The site on this target, a DUF4364 domain-containing protein from Peptoniphilus, mixes oily side chains with charged groups and exposed backbone. A binder has to cover the oily parts while replacing the hydrogen bonds that any buried polar group loses with water.

Target sequence: METLNISELAQNKLILLFIIKGADNLFTEEELTSFILEREILNFFLFKQYISELLESNFIIFDSKNNYHITEDGKNALELFIENIPVEIKDKIIPSIMLFKRNKTSEKSVLSSYYKDEFERFFVNLTLKESENDILNLTLEVPNEDYAKSICENFKNNPDDFYLNIINYFD

Starting nanobody (VHH), numbered sequentially rather than by an antibody scheme: QVQLQESGGGLVQPGGSLRLSCAASGDVFSLIAMGWYRQSPGKQRELVATINFGGKKIHVYSVKGRFTISRENAKNAWYLQMNSLKPEDTGVYYCHALDVDLRSSWGQGTQVTVSS

Here is the predicted structure of the unmutated complex.
């Protein structure tokens, strides 16, 4: 692989451009911040510094919906230096970008319930649907009714995090 | 710091040719991309052509086939050969560079006027 000498700072700016472009400019400020920090791509200080520099250089702008948008200058910079982003980093980030886009553009249903069977056992049913497709269907035996209620509530509150943790566990 | 100086602008008839030159001085070893932008009256500045240190080039569609960017590493200079000039190519042409941190430097601009 043949690459130009660029700084770590420039590589991280290119990674941010890659993420913003890959998500079709759908990130709000809060969503991009969460995306970057939850995946430990950058710490908060570096993220804010690099976003500020990208805005100053006109590589990104805010649109009328307060979404980050890559500009033509940003796309040109990314095209010139796309090979300076390691393939393993791009491959690691792409699934998260695709999940974000699906969640942003599709109607979702989050279903949770529990029941007690004829043997006095408690089960939870957790379902995450995207439009017409199930993306998670889980039935789990739990110790008691209080546990069942807690699991159902936690799932309803954070279904996407739950899904990603399962995927990352098997990775 | 990098200083950029354009030359080669002027008045030319439609169908004519011009060659723009940009000379870089200062911290030139930090540069990783070099290019040309233009700004027509009342319009936003736009990319015309750019070349990275590895030789990869981008030309915008409106000038593809007519304009050619090149560089001369020994002189820390790059050039824009403009052929088959049209009145819509009229504007101020700025040389531009990116450093190893993706920070921009700009020249002062040179006027290109295509008119009969």
């Amino acid at each position: 692989m043949e690459t130009l000498n660029i700084s770590e700072l420039a590589q991280n700016k290119l990674i941010l451009l890659f993420i913003i472009k890959g998500a079709d400019n759908l990130f709000t400020e809060e969503e991009l911040t969460s995306f970057i920090l939850e995946r430990e791509i950058l710490n908060f200080f570096l993220f804010k510094q690099y976003i500020s520099e990208l805005l100053e250089s006109n590589f990104i702008i805010f649109d009328s919906k307060n979404n980050y948008h890559i500009t033509e200058d940003g796309k040109n910079a990314l095209e010139l230096f796309i090979e300076n982003i390691p393939v393993e980093i791009k491959d690691k980030i792409i699934p998260s970008i695709m999940l974000f886009k699906r969640n942003k553009t599709s109607e979702k249903s989050v279903l949770s319930s529990y029941y007690k069977d004829e043997f006095e056992r408690f089960f939870v049913n957790l379902t995450l649907k995207e439009s017409e497709n199930d993306i998670l269907n889980l039935t789990l035996e739990v110790p008691n009714e209080d546990y069942a209620k807690s699991i159902c509530e936690n799932f309803k509150n954070n279904p996407d995090d739950f899904y990603l943790n399962i995927i990352n566990y098997f990775d | 710091q990098v200083q950029l100086q354009e030359s080669g602008g002027g008045l030319v008839q439609p169908g004519g040719s011009l060659r723009l030159s940009c000379a870089a001085s200062g911290d030139v070893f930090s540069l990783i991309a070099m290019g040309w932008y233009r700004q027509s009256p009342g319009k936003q500045r736009e990319l015309v052509a750019t070349i990275n240190f590895g030789g990869k080039k981008i030309h915008v569609y409106s000038v593809k086939g007519r304009f050619t960017i090149s560089r001369e590493n020994a002189k820390n200079a790059w050039y824009l050969q403009m052929n088959s000039l049209k009145p819509e190519d009229t504007g101020v042409y700025y040389c531009h560079a990116l450093d190893v941190d993706l920070r921009s430097s700009w020249g002062q601009g040179t006027q290109v006027t295509v008119s009969s």

Nothing was measured in a lab: the structures and the effects of substitutions were all computed. Each design was built on the best one so far, called the working design.

## Design 1: G54P and L98S

G54, in the binder's CDR2, grazed target L4, while L98, in CDR3, rested against target F59. The short version for this pair was likely much worse binding, and it was dropped. No reliable binding geometry emerged. Proline restricts the backbone and serine removes oily surface, so either could have been responsible.

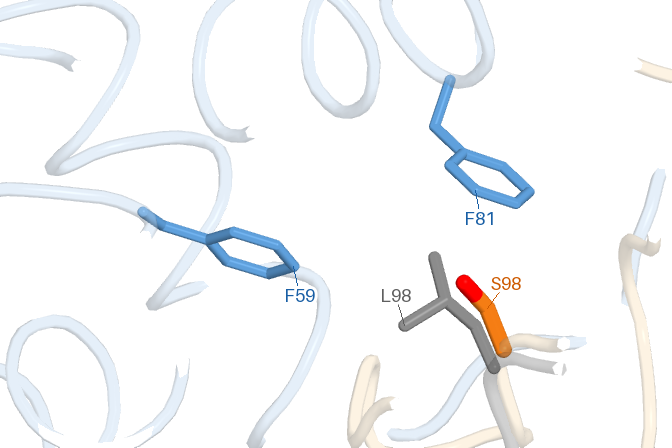
L98S is shown near target F59 and F81, with the old side chain gray, the new one orange and target residues blue. Only one of the repeated predictions is pictured each time, with dashes for its possible hydrogen bonds; only those that persist from model to model count as bonds in the text.

## Design 2: I58F

CDR2 residue I58 lay against target N76, E79 and L80. Phenylalanine here was predicted to strongly disfavor binding and was not kept. The model could not place the binder with confidence; a rigid ring may have been too bulky for this spot.

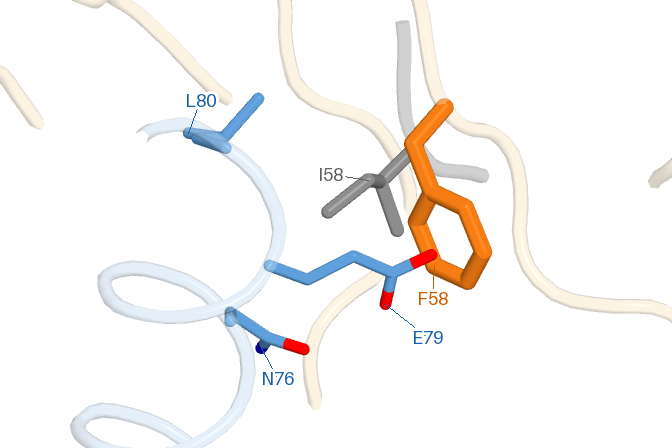
I58F is shown with target N76, E79 and L80.

## Design 3: S104N

S104, in CDR3, had no lasting contact with the target. What S104N did to predicted binding was improve it, and this became the working design. The asparagine hydrogen-bonded to the backbone of target S57, probably because its amide reached farther than serine's hydroxyl.

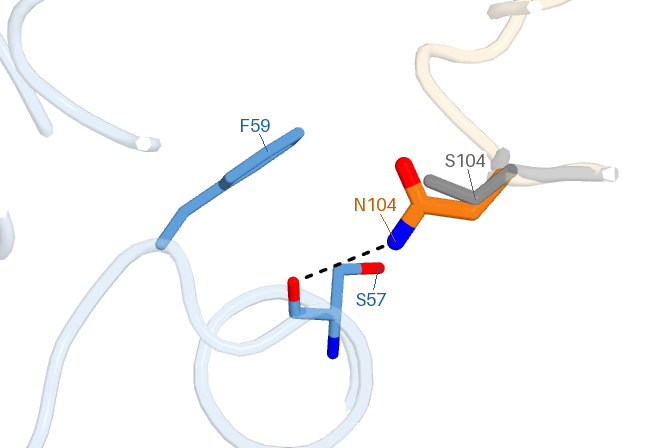
S104N is shown with target S57 and F59.

## Design 4: I58F alongside N104

I58, still against target N76, E79 and L80, was again replaced by phenylalanine. The substitution sharply reduced predicted affinity and was discarded. The ring only brushed N76 and lost the other contacts, suggesting that it could not settle where the smaller aliphatic chain had fitted.

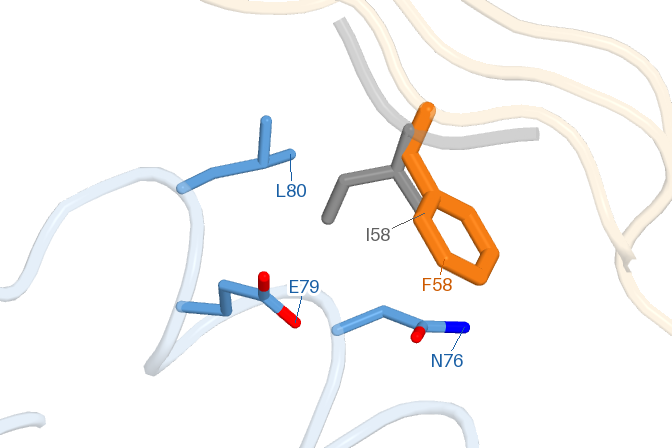
I58F is shown in this background with target N76, E79 and L80.

## Design 5: F53Y

F53, in CDR2, leaned on target L4. When F53Y was introduced, the modelled complex was about as tight as before, so the working design stayed. Tyrosine kept the L4 contact, and its hydroxyl apparently found no partner.

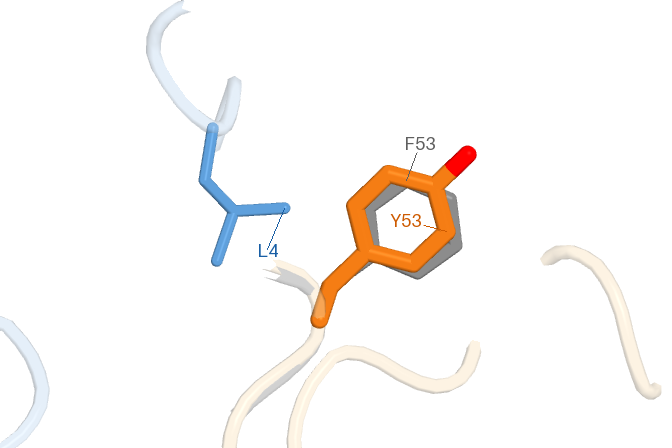
F53Y is shown beside target L4.

## Design 6: F53Y and G54N

Both F53 and, more lightly, G54 touched target L4. Relative to the working design, this pair made a roughly equivalent predicted binder and was not adopted. Y53 now contacted target L4 and F81 and hydrogen-bonded to the L4 backbone and N84, while N54 made no lasting contact. The new bonds may only have repaid the cost of shedding water.

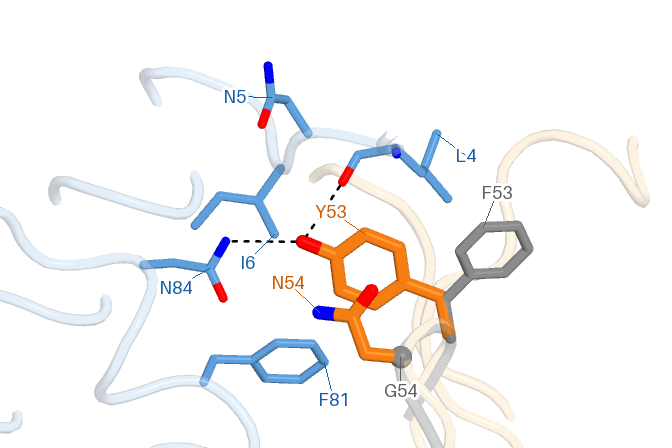
F53Y and G54N are shown with target L4, N5, I6, F81 and N84.

## Design 7: I32L

I32, in CDR1, sat against target F81. The short version for I32L was likely worse binding, and isoleucine stayed. Leucine reached target I6 as well as F81, while binder L98 lost target F59. These contacts did not clearly explain the decline, though leucine branches farther from the backbone and may have fitted less comfortably.

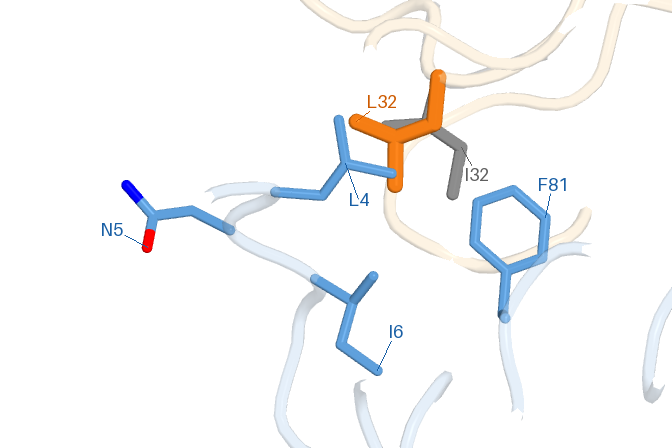
I32L is shown with target L4, N5, I6 and F81.

## Design 8: I32V, F53Y and I58L

I32 touched target F81, F53 touched target L4, and I58 touched target N76, E79 and L80. Together the substitutions were predicted to favor binding, and all were carried forward. V32 contacted I6 and F81 on the target, Y53 met N5 and F81 and hydrogen-bonded to N84, and L58 kept isoleucine's partners. A better combined fit seemed plausible, but no single substitution could be credited. Binder L98 again lost target F59, so that loss alone probably did not explain design 7.

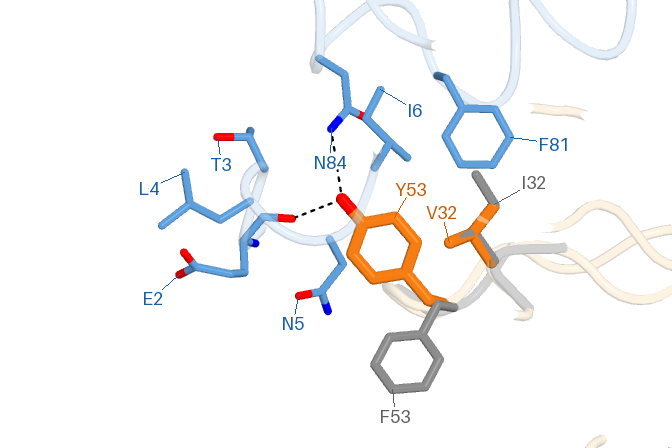
F53Y and I32V are shown with target residues including L4, N5, I6, F81 and N84.

## Design 9: L102M

L102, in CDR3, nestled among target A10, L14 and F81. What methionine did to predicted binding was reduce it, so leucine stayed. M102 kept A10 and L14 but traded F81 for target K13 and F59, and binder R103 lost its salt bridge to target E53. The longer, flexible chain may have displaced this part of the loop.

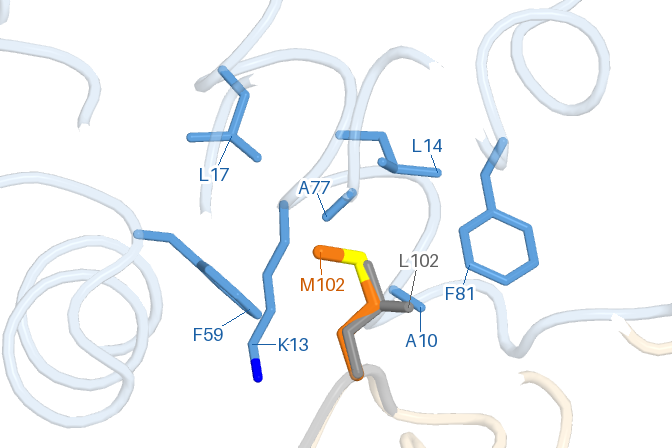
L102M is shown with target residues including A10, K13, L14, F59 and F81.

## Design 10: L58I, V100I and D101Y

L58 lay against target N76, E79 and L80. In CDR3, the V100 backbone hydrogen-bonded with target S7, while D101 bonded to S7, touched target L9 and used its backbone to bond to target K13. The combination reduced predicted affinity and was set aside. I58 lost N76, I100 kept the backbone bonds, and Y101 touched S7 without bonding to it. Binder R103 moved away from target K13 and E53. The lost polar links could have mattered, although the substitutions' effects could not be separated.

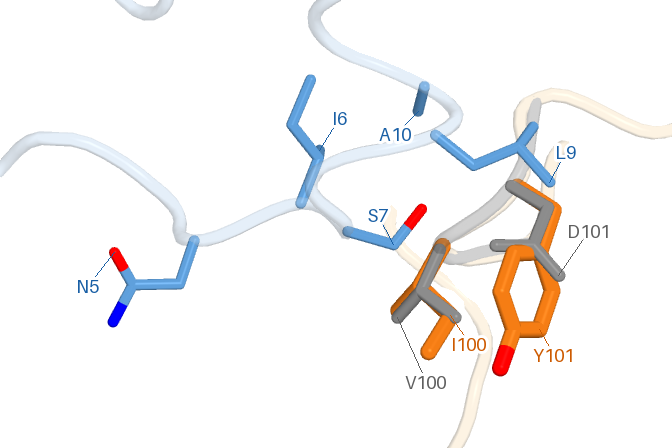
D101Y and V100I are shown with target N5, I6, S7, L9 and A10.

## Design 11: M34Q and G54N

Neither M34, in CDR1, nor G54 held a steady contact with the target. When both were replaced, the modelled complex was tighter, and this became the working design. The new residues made no steady contacts either, but binder Y53 gained a hydrogen bond to target N5 and binder K56 came against target L80. The effect was presumably indirect, perhaps through the shape of CDR2, and could not be assigned to either substitution.

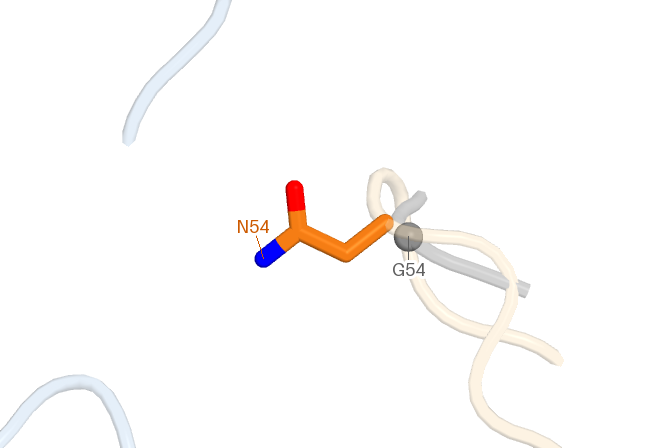
G54N is shown, with no target residue close enough to be drawn.

## Design 12: V100L

V100 held target S7 through backbone hydrogen bonds. Relative to the working design, V100L made an equivalent predicted binder, and valine was retained. Leucine preserved the bonds and added side-chain contact with S7, suggesting that the backbone did most of the work here.

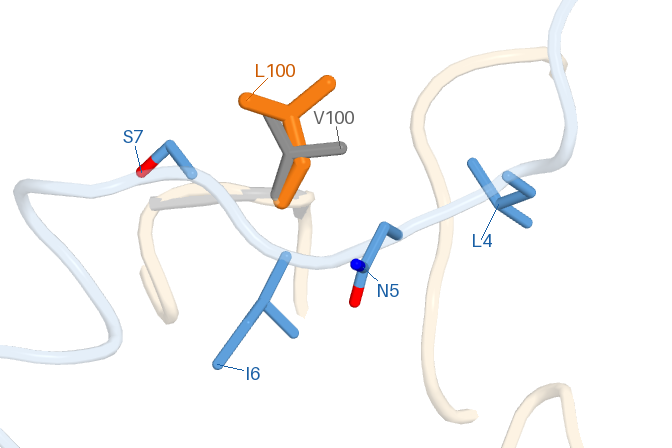
V100L is shown with target L4, N5, I6 and S7.

## Design 13: D101S

D101 hydrogen-bonded to target S7, touched target L9 and bonded through its backbone to target K13. The short version for D101S was likely worse binding, so aspartate stayed. Only the K13 bond survived. Serine was probably too short to reach S7 and L9; since tyrosine had also lost the S7 bond, aspartate's length and carboxylate both seemed useful.

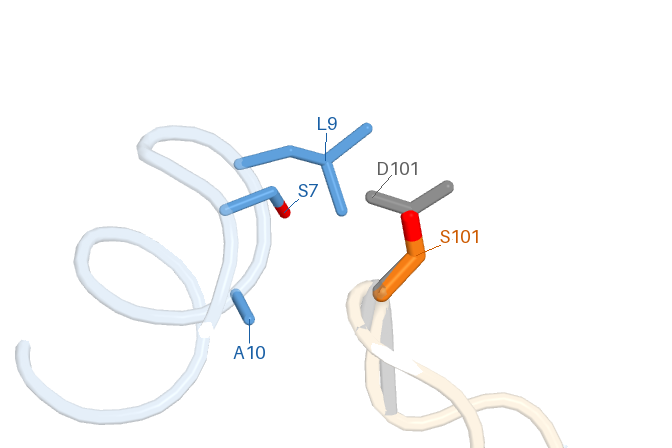
D101S is shown with target S7, L9 and A10.

## Design 14: A33N, L98T and R103L

A33, in CDR1, sat against target F81, and L98 skimmed target F59 and F81. R103 formed a salt bridge with target E53, despite lying near the like charge of target K13. These substitutions were predicted to strongly disfavor binding and were dropped. The binder shifted: N33 met target F59 and D73, T98 met F59, and L103 only grazed K13. Binder V32 lost target L4 and I6, and new hydrogen bonds elsewhere evidently did not compensate. Losing the salt bridge or putting an amide beside F81 might each have contributed.

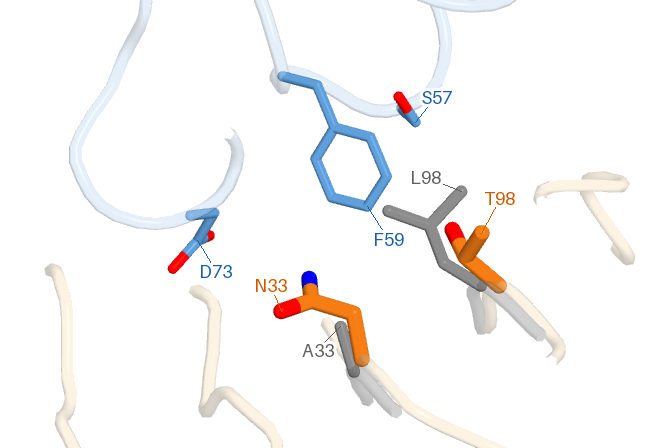
A33N and L98T are shown with target S57, F59 and D73, with the old binder laid onto the new pose.

## Design 15: V32T and N52L

V32 contacted target L4, I6 and F81. N52, in CDR2, touched target L80 and F81 and hydrogen-bonded to the L80 backbone. What this variant did to predicted binding was reduce it greatly, and it was not kept. T32 bonded to the L4 backbone and kept F81 but lost I6, while L52 kept its packing without the hydrogen bond. Binder A33, Y53 and K56 also lost contacts. Reversing the polarity of both positions probably mismatched the surface, though either substitution could have dominated.

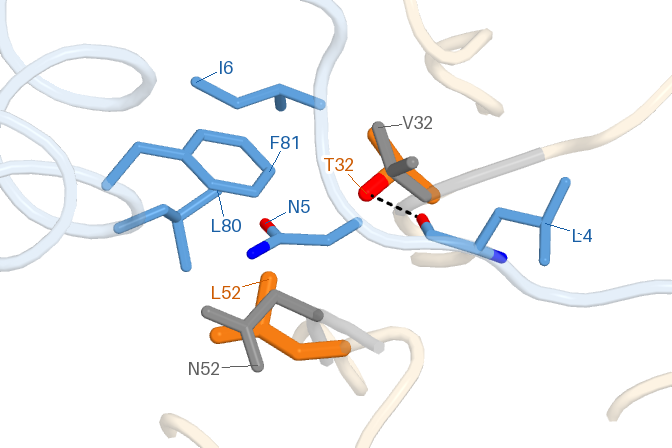
V32T and N52L are shown with target L4, N5, I6, L80 and F81.

## Design 16: A33L and N104Q

A33 rested on target F81, and N104 hydrogen-bonded to the backbone of target S57. The pair greatly reduced predicted affinity and was discarded. L33 touched target L80 and F81, Q104 kept the S57 bond, and binder N52 lost its packing against L80. Contacts were also gained with target D73 and F59, so the drop had no clear explanation; crowding by either larger side chain was possible.

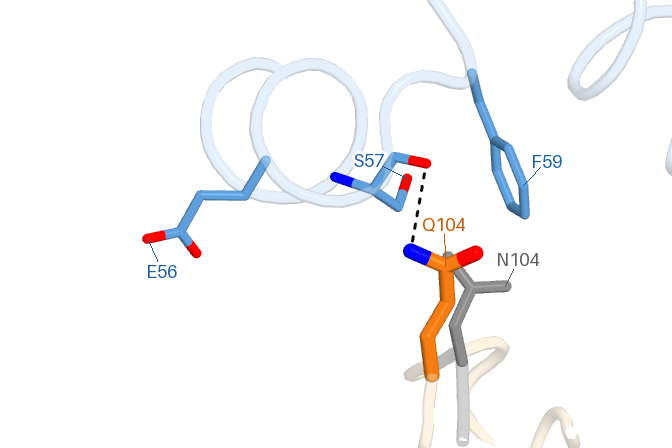
N104Q is shown with target E56, S57 and F59.

## What the target wants

Design 11 was the best overall, with a confidently modelled interface and far better predicted binding than the start. It carried I32V, M34Q, F53Y, G54N, I58L and S104N.

Final sequence: QVQLQESGGGLVQPGGSLRLSCAASGDVFSLVAQGWYRQSPGKQRELVATINYNGKKLHVYSVKGRFTISRENAKNAWYLQMNSLKPEDTGVYYCHALDVDLRNSWGQGTQVTVSS

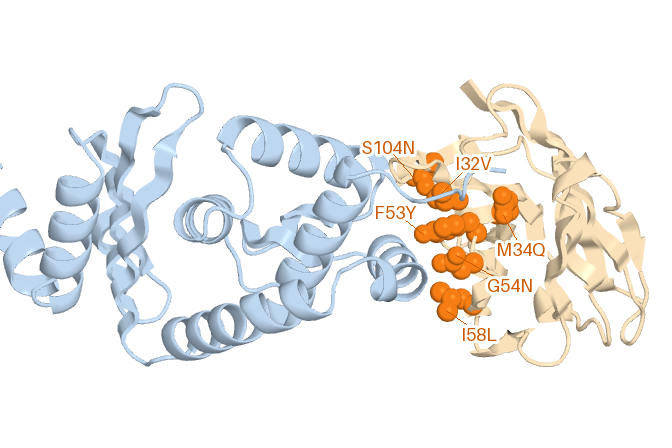
The final complex is shown with the target pale blue, the binder pale orange and the substituted side chains as orange spheres.

The predictions favored compact nonpolar side chains around target L80 and F81: binder V32, A33 and L102, with leucine or isoleucine at 58. An aromatic ring at binder position 53 covered target L4, although tyrosine alone offered no advantage over phenylalanine.

Around that core, they favored polar groups with the right reach: binder N52 to the target L80 backbone, D101 to target S7, R103 to target E53 and N104 to the target S57 backbone. Binder position 100 bonded through its backbone and accepted valine or leucine. Q34 and N54 helped as a pair without steady contacts of their own.

The clearest things to avoid were phenylalanine at binder position 58, leucine at 32, methionine at 102 and serine at 101. Enlarging A33, making L98 polar, or removing the polar groups of N52 or R103 also accompanied large predicted losses, but only in combinations, so those cautions were less certain.